# Antibody Fv variants against a Bifidobacterium response regulator

The target was a response regulator transcription factor from Bifidobacterium, possibly a single domain of it.

Target sequence: MSTRDLHRAIHAVADGDAVLTPRITAELINRDRAYARHEVSDPQARQQLDKLTPREYEIAGLIAQGLSNREIAQRLTLETTSVRRYVSRILDKTGLRDRTQIVITWFQAGMSD

Starting Fv, numbered sequentially along each chain: VH: QVQLQESGPGLVKPSETLSLTCTVSGFSVSDAGLHWVRQAPGKGLEWLGVIKRSGLTKYNTPFTSRLTISVDTSKNQFSLKLSSVTAADTAVYYCARLSILQPTHWGQGTLVTVSS VL: EIVLTQSPDFQSVTPKEKVTITCRASQSVKFLLHWYQQKPDQSPKLLIKHASTLESGIPSRFSGSGSGTDFTLTINSLEAEDAATYYCQQIYYYPYTFGQGTKLEIK

Modelled complex:
């Protein structure tokens, strides 16, 4: 996968148009040092996730598994709009800028299966 | 239905490599983090390690030099290799899906005895 | 490494009594703690996930409470089949760790 393709995938995920797989996430961490420099350390990543409710934590983890909002809604028997609302709450509570940062934070915290 | 089942030799000689396979049905090994846990006779549970969906592994500290966990997606299996075994490695070995988000499932366990 | 310390190590109990088992973590694991029951020659059986959520198929006499560092498994009105060893497990931080176990026997 080219660096340009990886950046396009990241932006598509941030807009909700695609999902960020664990492999793309690992590739991102390895290739984009500027992006990695804005990430918190393992203890700091854990502290951000600790701000979440059990339901928000569940949704953040499903995002990190590569599920779209539609797939998350189906999995949890929710409306897609409700999932978007949860994602907004996650971003607000953690101070993270976008969905891609949720995925990276989850992996940096050591939570990914 | 989800099932995990351990298989491998029940007897391993000291200094050799313990090798186990977990056969998975009901989900793909590529869709979950897959764990090994062991229990020495009469003792508590000890987490050995995980192979994550990404293919990255994490091993418990005492095992970092001796343990290898790998996955074979074509057979829907994952495996454990523990090198340089001693009698202290005698235990029941479990494979498991231990996830924050997915239902927890354990295999039945298989006893491995390390003896001459 | 997060150390989980259970109390008591062993308890002999009378049927229909209430049993309380505690698990203390050396640092916060938030709500990411499981409780297992294990009978001889069996794999661990999940009872309580995420500190307080009863697993499907587990009798309602089992309950869990706590968050952070202090957790409790409660068995209301103990039954004979509840004689087993009980473990807490944290799934907050690698390496995952277990408590040392609590063995319950029936008087």
């Amino acid at each position: 996968m080219s660096t340009r393709d990886l950046h396009r995938a990241i932006h598509a995920v941030a807009d909700g148009d695609a999902v960020l797989t664990p492999r793309i996430t690992a590739e991102l961490i390895n290739r984009d040092r500027a992006y990695a420099r804005h990430e918190v350390s393992d203890p700091q990543a854990r502290q951000q996730l600790d701000k979440l409710t059990p339901r928000e934590y569940e949704i953040a983890g499903l995002i990190a598994q590569g599920l779209s909002n539609r797939e998350i809604a189906q999995r949890l028997t929710l409306e897609t709009t409700s999932v978007r609302r949860y994602v907004s709450r996650i971003l607000d509570k953690t101070g993270l800028r976008d969905r891609t940062q949720i995925v990276i934070t989850w992996f940096q915290a050591g939570m990914s299966d | 239905q989800v099932q995990l089942q351990e298989s491998g030799p029940g007897l391993v000689k000291p200094s050799e490599t313990l090798s186990l396979t977990c056969t998975v049905s009901g989900f793909s090994v590529s869709d979950a983090g897959l764990h090994w846990v062991r229990q020495a006779p009469g003792k508590g549970l000890e987490w050995l390690g995980v192979i994550k969906r990404s293919g990255l592994t994490k091993y418990n500290t005492p095992f970092t030099s001796r343990l290898t966990i790998s996955v074979d997606t074509s057979k829907n299996q994952f495996s454990l290799k523990l090198s340089s075994v001693t009698a202290a490695d005698t235990a029941v070995y479990y494979c498991a899906r231990l996830s924050i988000l997915q239902p927890t499932h354990w295999g039945q366990g298989t006893l491995v005895t390390v003896s001459s | 490494e997060i150390v989980l310390t259970q109390s008591p190590d062993f308890q002999s109990v009378t049927p229909k009594e209430k049993v309380t088992i505690t698990c203390r973590a050396s640092q916060s694991v938030k709500f990411l703690l499981h409780w297992y029951q294990q009978k001889p020659d069996q794999s661990p059986k999940l009872l309580i996930k995420h500190a307080s959520t009863l697993e499907s198929g587990i009798p309602s006499r089992f309950s869990g409470s706590g968050s952070g560092t202090d957790f409790t498994l409660t068995i209301n009105s103990l039954e004979a089949e509840d004689a087993a060893t009980y473990y807490c497990q944290q799934i907050y931080y690698y390496p995952y760790t277990f408590g040392q176990g609590t063995k319950l026997e029936i008087k």

All structures were predicted, and effects on binding were inferred from scoring their interfaces rather than measured.

## The light-chain loops

The first mutant changed L:Tyr92 to Leu and L:Tyr93 to Val in CDR-L3 (L: and H: mark the binder's light and heavy chains, and target residues have no prefix). The starting Fv had no reliable pose, so the partners of these tyrosines were unknown. Predicted affinity was lower. The mutant could not be placed either, leaving the decline unexplained, and the start remained the working design.

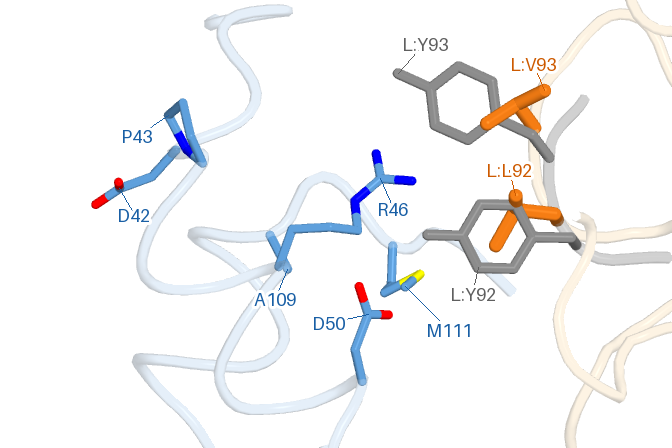
L:Tyr92 to Leu and L:Tyr93 to Val near Arg46 and Asp50, with old side chains gray, new ones orange and target residues blue. These views use one predicted model apiece and draw its polar contacts as dashes; a bond that most other predictions lack is treated as absent in the text.

Next, L:Phe31 to Leu in CDR-L1 was paired with L:Tyr92 to Phe, again without known contacts. This mutant underperformed in silico and was dropped. It offered no trustworthy pose from which to infer a cause.

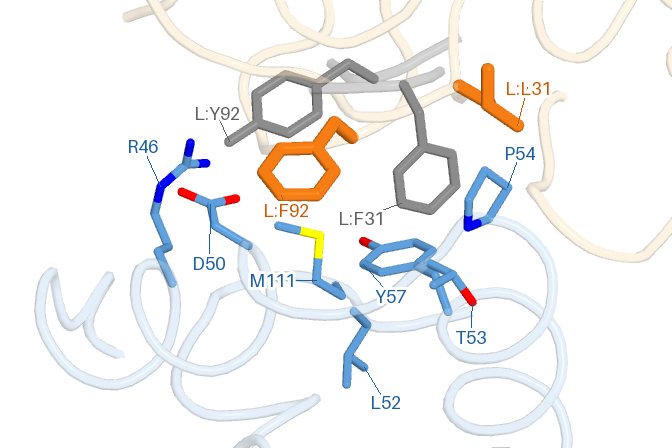
L:Phe31 to Leu and L:Tyr92 to Phe, with Arg46, Asp50, Pro54 and Tyr57.

L:Lys30 to Arg and L:Tyr93 to Asn were made on the same unplaced Fv. The pair was expected to help, and both edits entered the working design. A defined pose emerged, in which L:Arg30 lay against Asp50 and hydrogen-bonded to the backbone of Asp50 and Leu52, while L:Asn93 bonded to Arg46. Arginine can bridge several carbonyls at a helix end, which may have anchored the loop, although neither edit was tested alone.

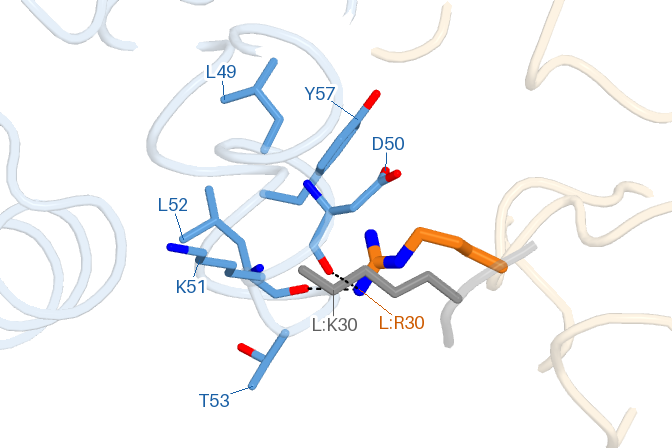
L:Lys30 to Arg beside Asp50 and Leu52.

L:Arg30 to Gln and L:Leu32 to Thr then altered that arginine and a leucine resting against Tyr57. The result was inferior by the score and was set aside. Its placement became uncertain, perhaps because glutamine lacked arginine's reach and charge, or because threonine covered less of the Tyr57 ring.

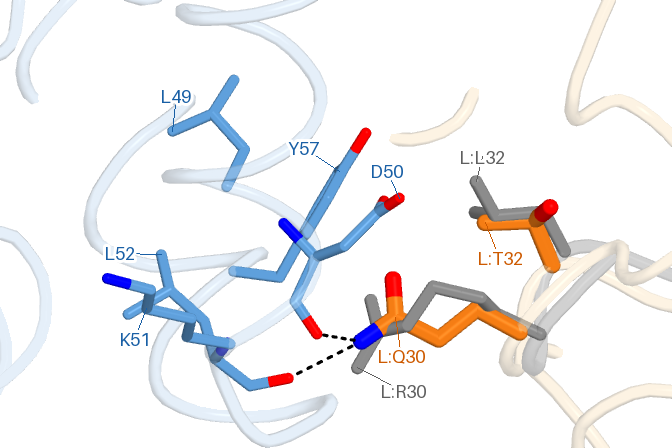
L:Arg30 to Gln and L:Leu32 to Thr, with Asp50, Leu52 and Tyr57.

## The heavy-chain loops and CDR-L3

In CDR-H2, H:Arg53 to Leu was combined with H:Leu56 to Asp. The arginine had touched the C-terminal Asp113 and bonded to its backbone, and the leucine had contacted Glu39. Predicted affinity was far lower, so neither edit was kept. No dependable pose remained. Removing a positive charge and adding a negative one plausibly suited these acidic partners poorly.

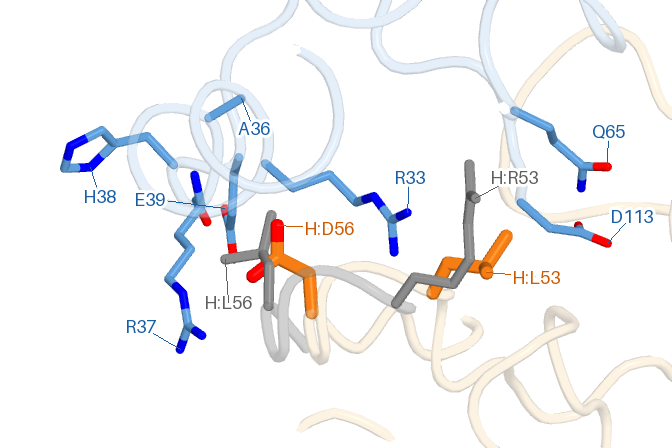
H:Arg53 to Leu and H:Leu56 to Asp, with Glu39 and Asp113.

Another mutant carried H:Ser99 to Gly and L:Tyr92 to Phe. The serine had only grazed Asp113, whereas the tyrosine had lain against Arg46 and Asp50, bonding to Asp50 and, through its own backbone, to Arg46. The mutant underperformed badly in silico and was discarded. It had no settled pose, which could reflect the missing tyrosine hydroxyl, a more flexible CDR-H3, or both.

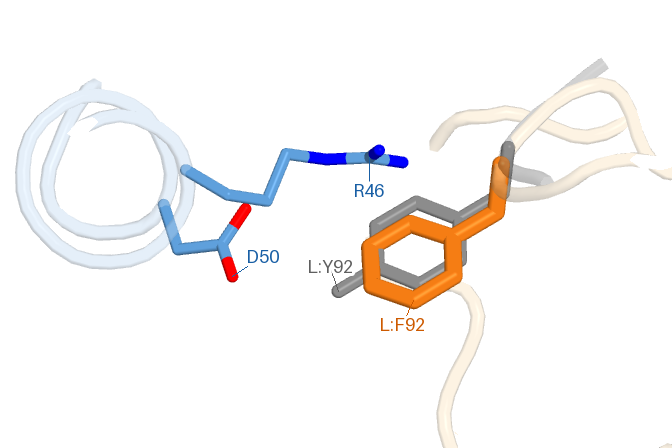
L:Tyr92 to Phe beside Arg46 and Asp50.

Within CDR-H3, H:Ile100 to Asn and H:Gln102 to Asp replaced a residue packed against Tyr57 and one in faint contact with Gln65. This mutant outperformed the working design in silico and succeeded it. The pose shifted: H:Asn100 hydrogen-bonded to Tyr57, and H:Asp102 just reached Gln65 and Arg75. Elsewhere, H:His35 and L:Tyr94 gained bonds to Asp113, and H:Arg53 met Pro22. The benefit may have come from this wider polar network and could not be assigned to either edit.

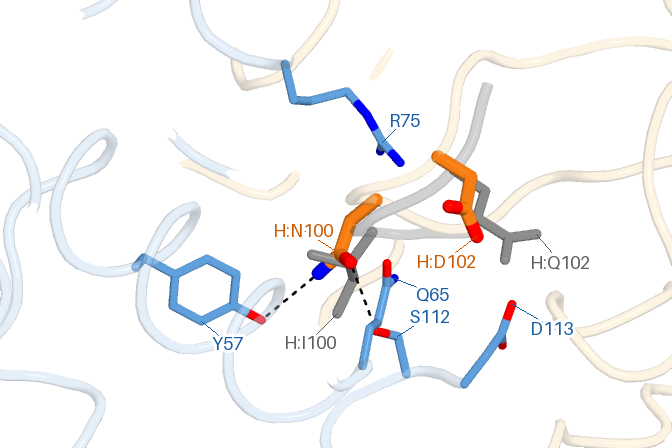
H:Ile100 to Asn and H:Gln102 to Asp, with Tyr57, Gln65 and Arg75.

H:Leu56 to Ile moved the branch point of a side chain that now only brushed Glu39. Predicted affinity was essentially unchanged, and leucine stayed. Isoleucine found no lasting partner, and the contacts of H:His35 with Asp113 and H:Arg53 with Pro22 disappeared, suggesting that these contributed little.

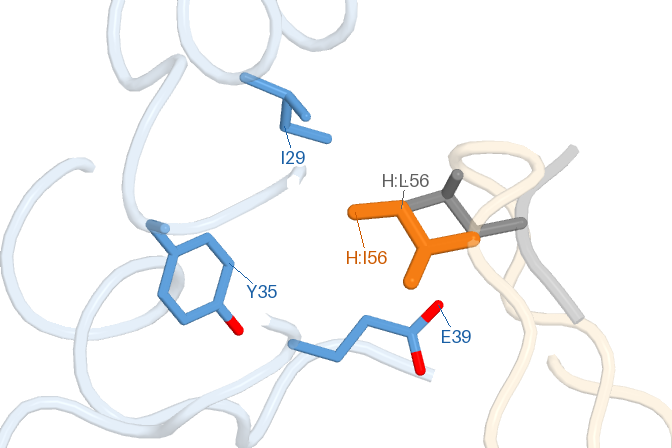
H:Leu56 to Ile near Ile29, Tyr35 and Glu39.

## Around the target's C-terminal tail

L:Tyr94 to Leu removed a tyrosine that had hydrogen-bonded to Asp113 and the Ser112 backbone. The mutant was expected to be a stronger binder and became the working design. Leucine settled against Ser112, L:Tyr96 gained both packing and a hydrogen bond there, and H:Lys52 bonded to the Met111 backbone. H:His35 lost Asp113, and H:Arg53 lost Pro22. The smaller side chain may have let the tail fit more closely against neighboring binder residues.

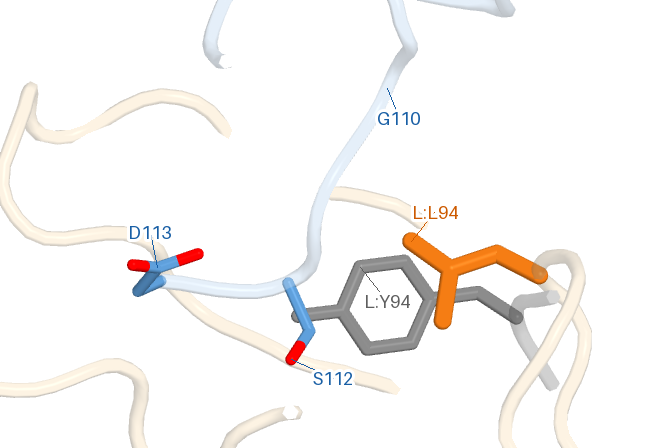
L:Tyr94 to Leu, with Gly110, Ser112 and Asp113.

H:Arg53 to Lys and H:Leu56 to Ile followed. The arginine had bonded to the Ala64 backbone and held Asp113 through packing and a bond between main chains, while the leucine had leaned on Glu39. Together the edits were expected to hurt, and they were not retained. Lysine kept Asp113 but lost Ala64, and isoleucine touched Ala36 and Glu39. H:Lys52 moved its backbone bond from Met111 to Ser112, but both it and L:Leu94 stopped packing against Ser112, suggesting a looser grip on the tail.

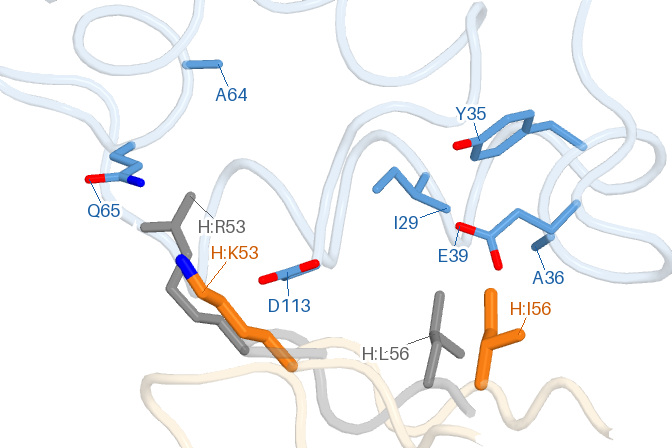
H:Arg53 to Lys and H:Leu56 to Ile, with Ala36, Glu39, Ala64 and Asp113.

H:Arg53 to Lys was also made alone, starting from the same Ala64 and Asp113 contacts. It was inferior by the score, leaving the working design as it was. Lysine again held only Asp113. Although L:Arg30 gained a salt bridge to Asp50, H:Lys52 lost its Met111 bond, and Ser112 lost its packing with L:Leu94 and its bond to L:Tyr96. In this background, arginine's link to Ala64 may have steadied the arrangement around the tail.

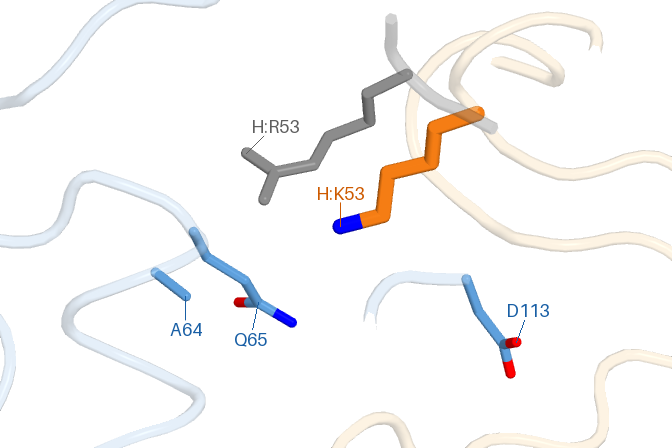
H:Arg53 to Lys near Ala64, Gln65 and Asp113.

H:Arg53 to His and L:Phe31 to Leu changed that same arginine along with a ring lying against Pro54 and Tyr57. Expected to be a much weaker binder, this mutant was rejected. It could not be placed reliably. Histidine is shorter than arginine and mostly neutral, and leucine lacks a flat aromatic face, so either could have loosened the interface.

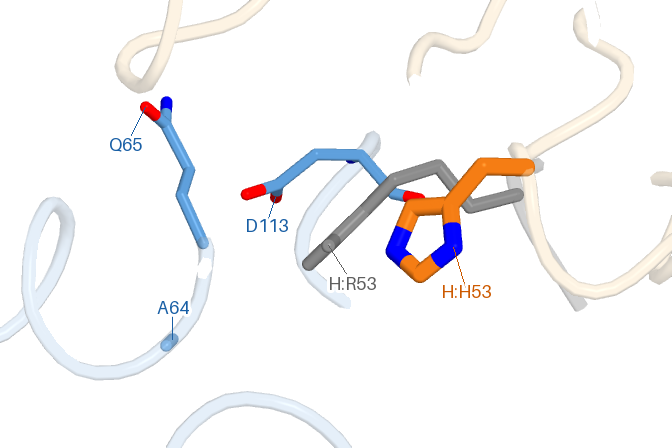
H:Arg53 to His laid onto the earlier design's pose, with Ala64, Gln65 and Asp113.

H:Arg53 to Lys was then joined by L:Ile91 to Met. Unlike the arginine, with its hold on Ala64 and Asp113, the isoleucine had no persistent target contact. Predicted affinity was higher, and both edits were carried forward. H:Lys53 retained Asp113, H:Ser99 gained a bond to it, and H:Asn100 added packing against Tyr57. H:Lys52 switched its backbone bond from Met111 to Ser112, while it and L:Leu94 lost their packing there. Since lysine alone had underperformed, methionine appeared to make the difference. It did not steadily touch the target either, so its effect was presumably indirect, perhaps through packing beneath the loops.

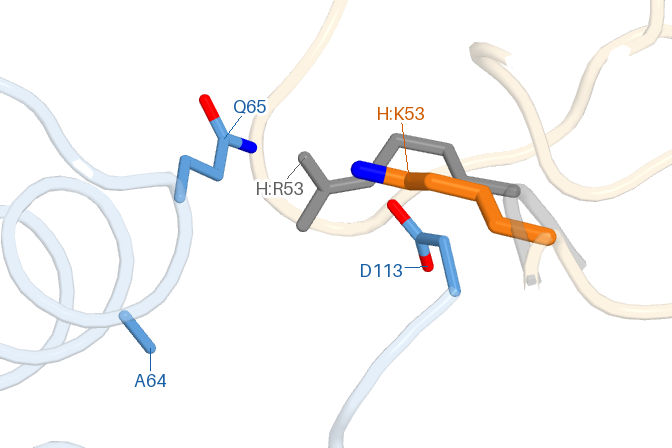
H:Arg53 to Lys, shown with Ala64, Gln65 and Asp113.

## The Asp50 and Asp113 patches and their edges

H:Leu98 to Lys and L:Arg30 to Met were made together. The leucine had scarcely reached Asp113, while the arginine had a salt bridge to Asp50 and bonds to the Asp50 and Leu52 backbone. The pair was expected to hurt greatly and was dropped. H:Lys98 formed a salt bridge with Asp113, but L:Met30 merely rested against Asp50 and Tyr57. Hydrogen bonds from H:Ser99 to Asp113, H:Asn100 to Tyr57 and H:Asp102 to Gln65 also vanished. The new charge pair apparently could not compensate for polar losses on both chains.

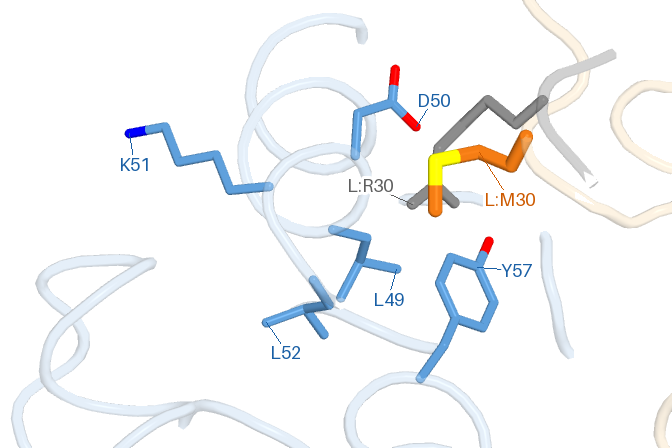
L:Arg30 to Met, with Asp50, Leu52 and Tyr57.

H:Thr57 to Arg introduced a charge at a position with no regular target partner. The score was about level, and threonine was retained. Arginine found no stable contact either, which probably explained the tolerance.

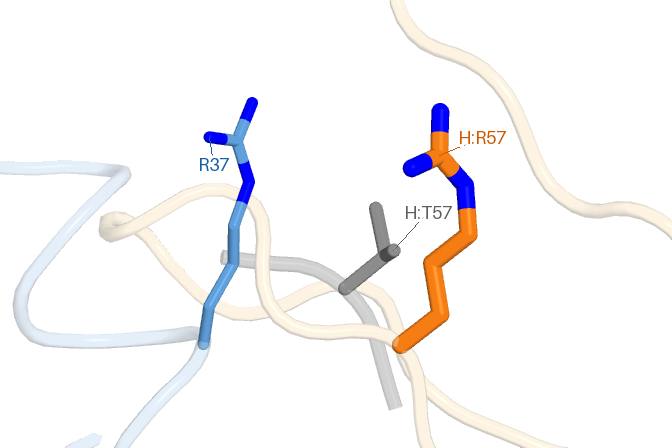
H:Thr57 to Arg, shown with Arg37.

H:Leu56 to Pro and L:Phe31 to Glu replaced a leucine skimming Arg37 and a ring covering Thr53, Pro54 and Tyr57. The mutant was far inferior by the score and was not adopted. Its pose was unresolved. Glutamate would be a poor match for that largely nonpolar patch, and proline may also have distorted CDR-H2.

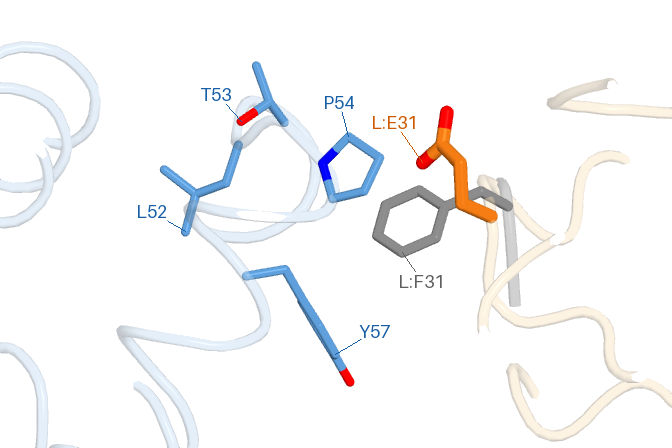
L:Phe31 to Glu beside Thr53, Pro54 and Tyr57.

H:Lys52 to Leu was paired with H:Thr57 to Ile. The lysine had bonded to the Gly110 and Ser112 backbone and touched Asp113, while the threonine had no consistent partner. Predicted affinity fell sharply, and the working design stood. H:Leu52 only packed against Ser112, H:Ile57 remained unengaged, and H:Lys53 lost its main-chain bond to Asp113. Loss of the lysine's amino group was a plausible cause, though that edit was not isolated.

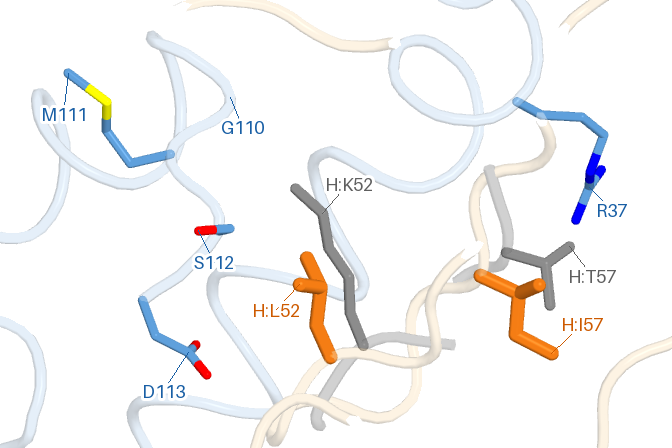
H:Lys52 to Leu and H:Thr57 to Ile, with Arg37, Gly110, Ser112 and Asp113.

## The whole interface

The best design overall combined L:Lys30 to Arg, L:Ile91 to Met, L:Tyr93 to Asn, L:Tyr94 to Leu, H:Arg53 to Lys, H:Ile100 to Asn and H:Gln102 to Asp. It had a confidently modelled interface and far higher predicted affinity than the start.

Its sequence: VH: QVQLQESGPGLVKPSETLSLTCTVSGFSVSDAGLHWVRQAPGKGLEWLGVIKKSGLTKYNTPFTSRLTISVDTSKNQFSLKLSSVTAADTAVYYCARLSNLDPTHWGQGTLVTVSS VL: EIVLTQSPDFQSVTPKEKVTITCRASQSVRFLLHWYQQKPDQSPKLLIKHASTLESGIPSRFSGSGSGTDFTLTINSLEAEDAATYYCQQMYNLPYTFGQGTKLEIK

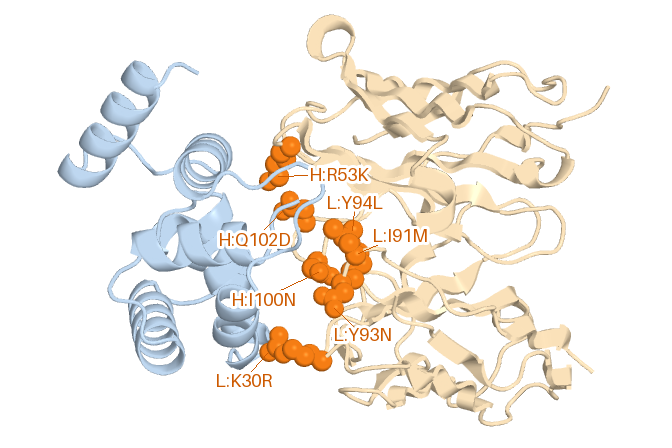
The whole final complex, with the target pale blue, the binder pale orange and side chains that differ from the start as orange spheres.

Along the stretch from Arg46 to Leu52, the predictions favored hydrogen-bonding side chains: L:Arg30 for Asp50 and the nearby backbone, L:Tyr92 for Asp50, and L:Asn93 for Arg46. Around Tyr57 they favored aromatic and aliphatic cover from L:Phe31, L:Leu32 and H:Leu101, which also contacted Glu58, Gly61 and Trp106. Polar residues bordered that patch, with H:Asn100 bonding to Tyr57 and H:Asp102 pairing with Gln65 and Arg75, despite lying near the like charge of Asp113.

At the tail, the predictions favored backbone recognition by H:Lys52, a long basic residue at H:53, a hydroxyl at H:99 and leucine over tyrosine at L:94. Lysine at H:53 was favored only alongside L:Met91. Isoleucine at H:56 and arginine at H:57 each made little difference alone.

The predictions disfavored mutants that removed the charge at L:30, H:52 or H:53, the ring at L:31 or the hydroxyl at L:92. Those warnings all came from paired edits, so each position's share remained uncertain.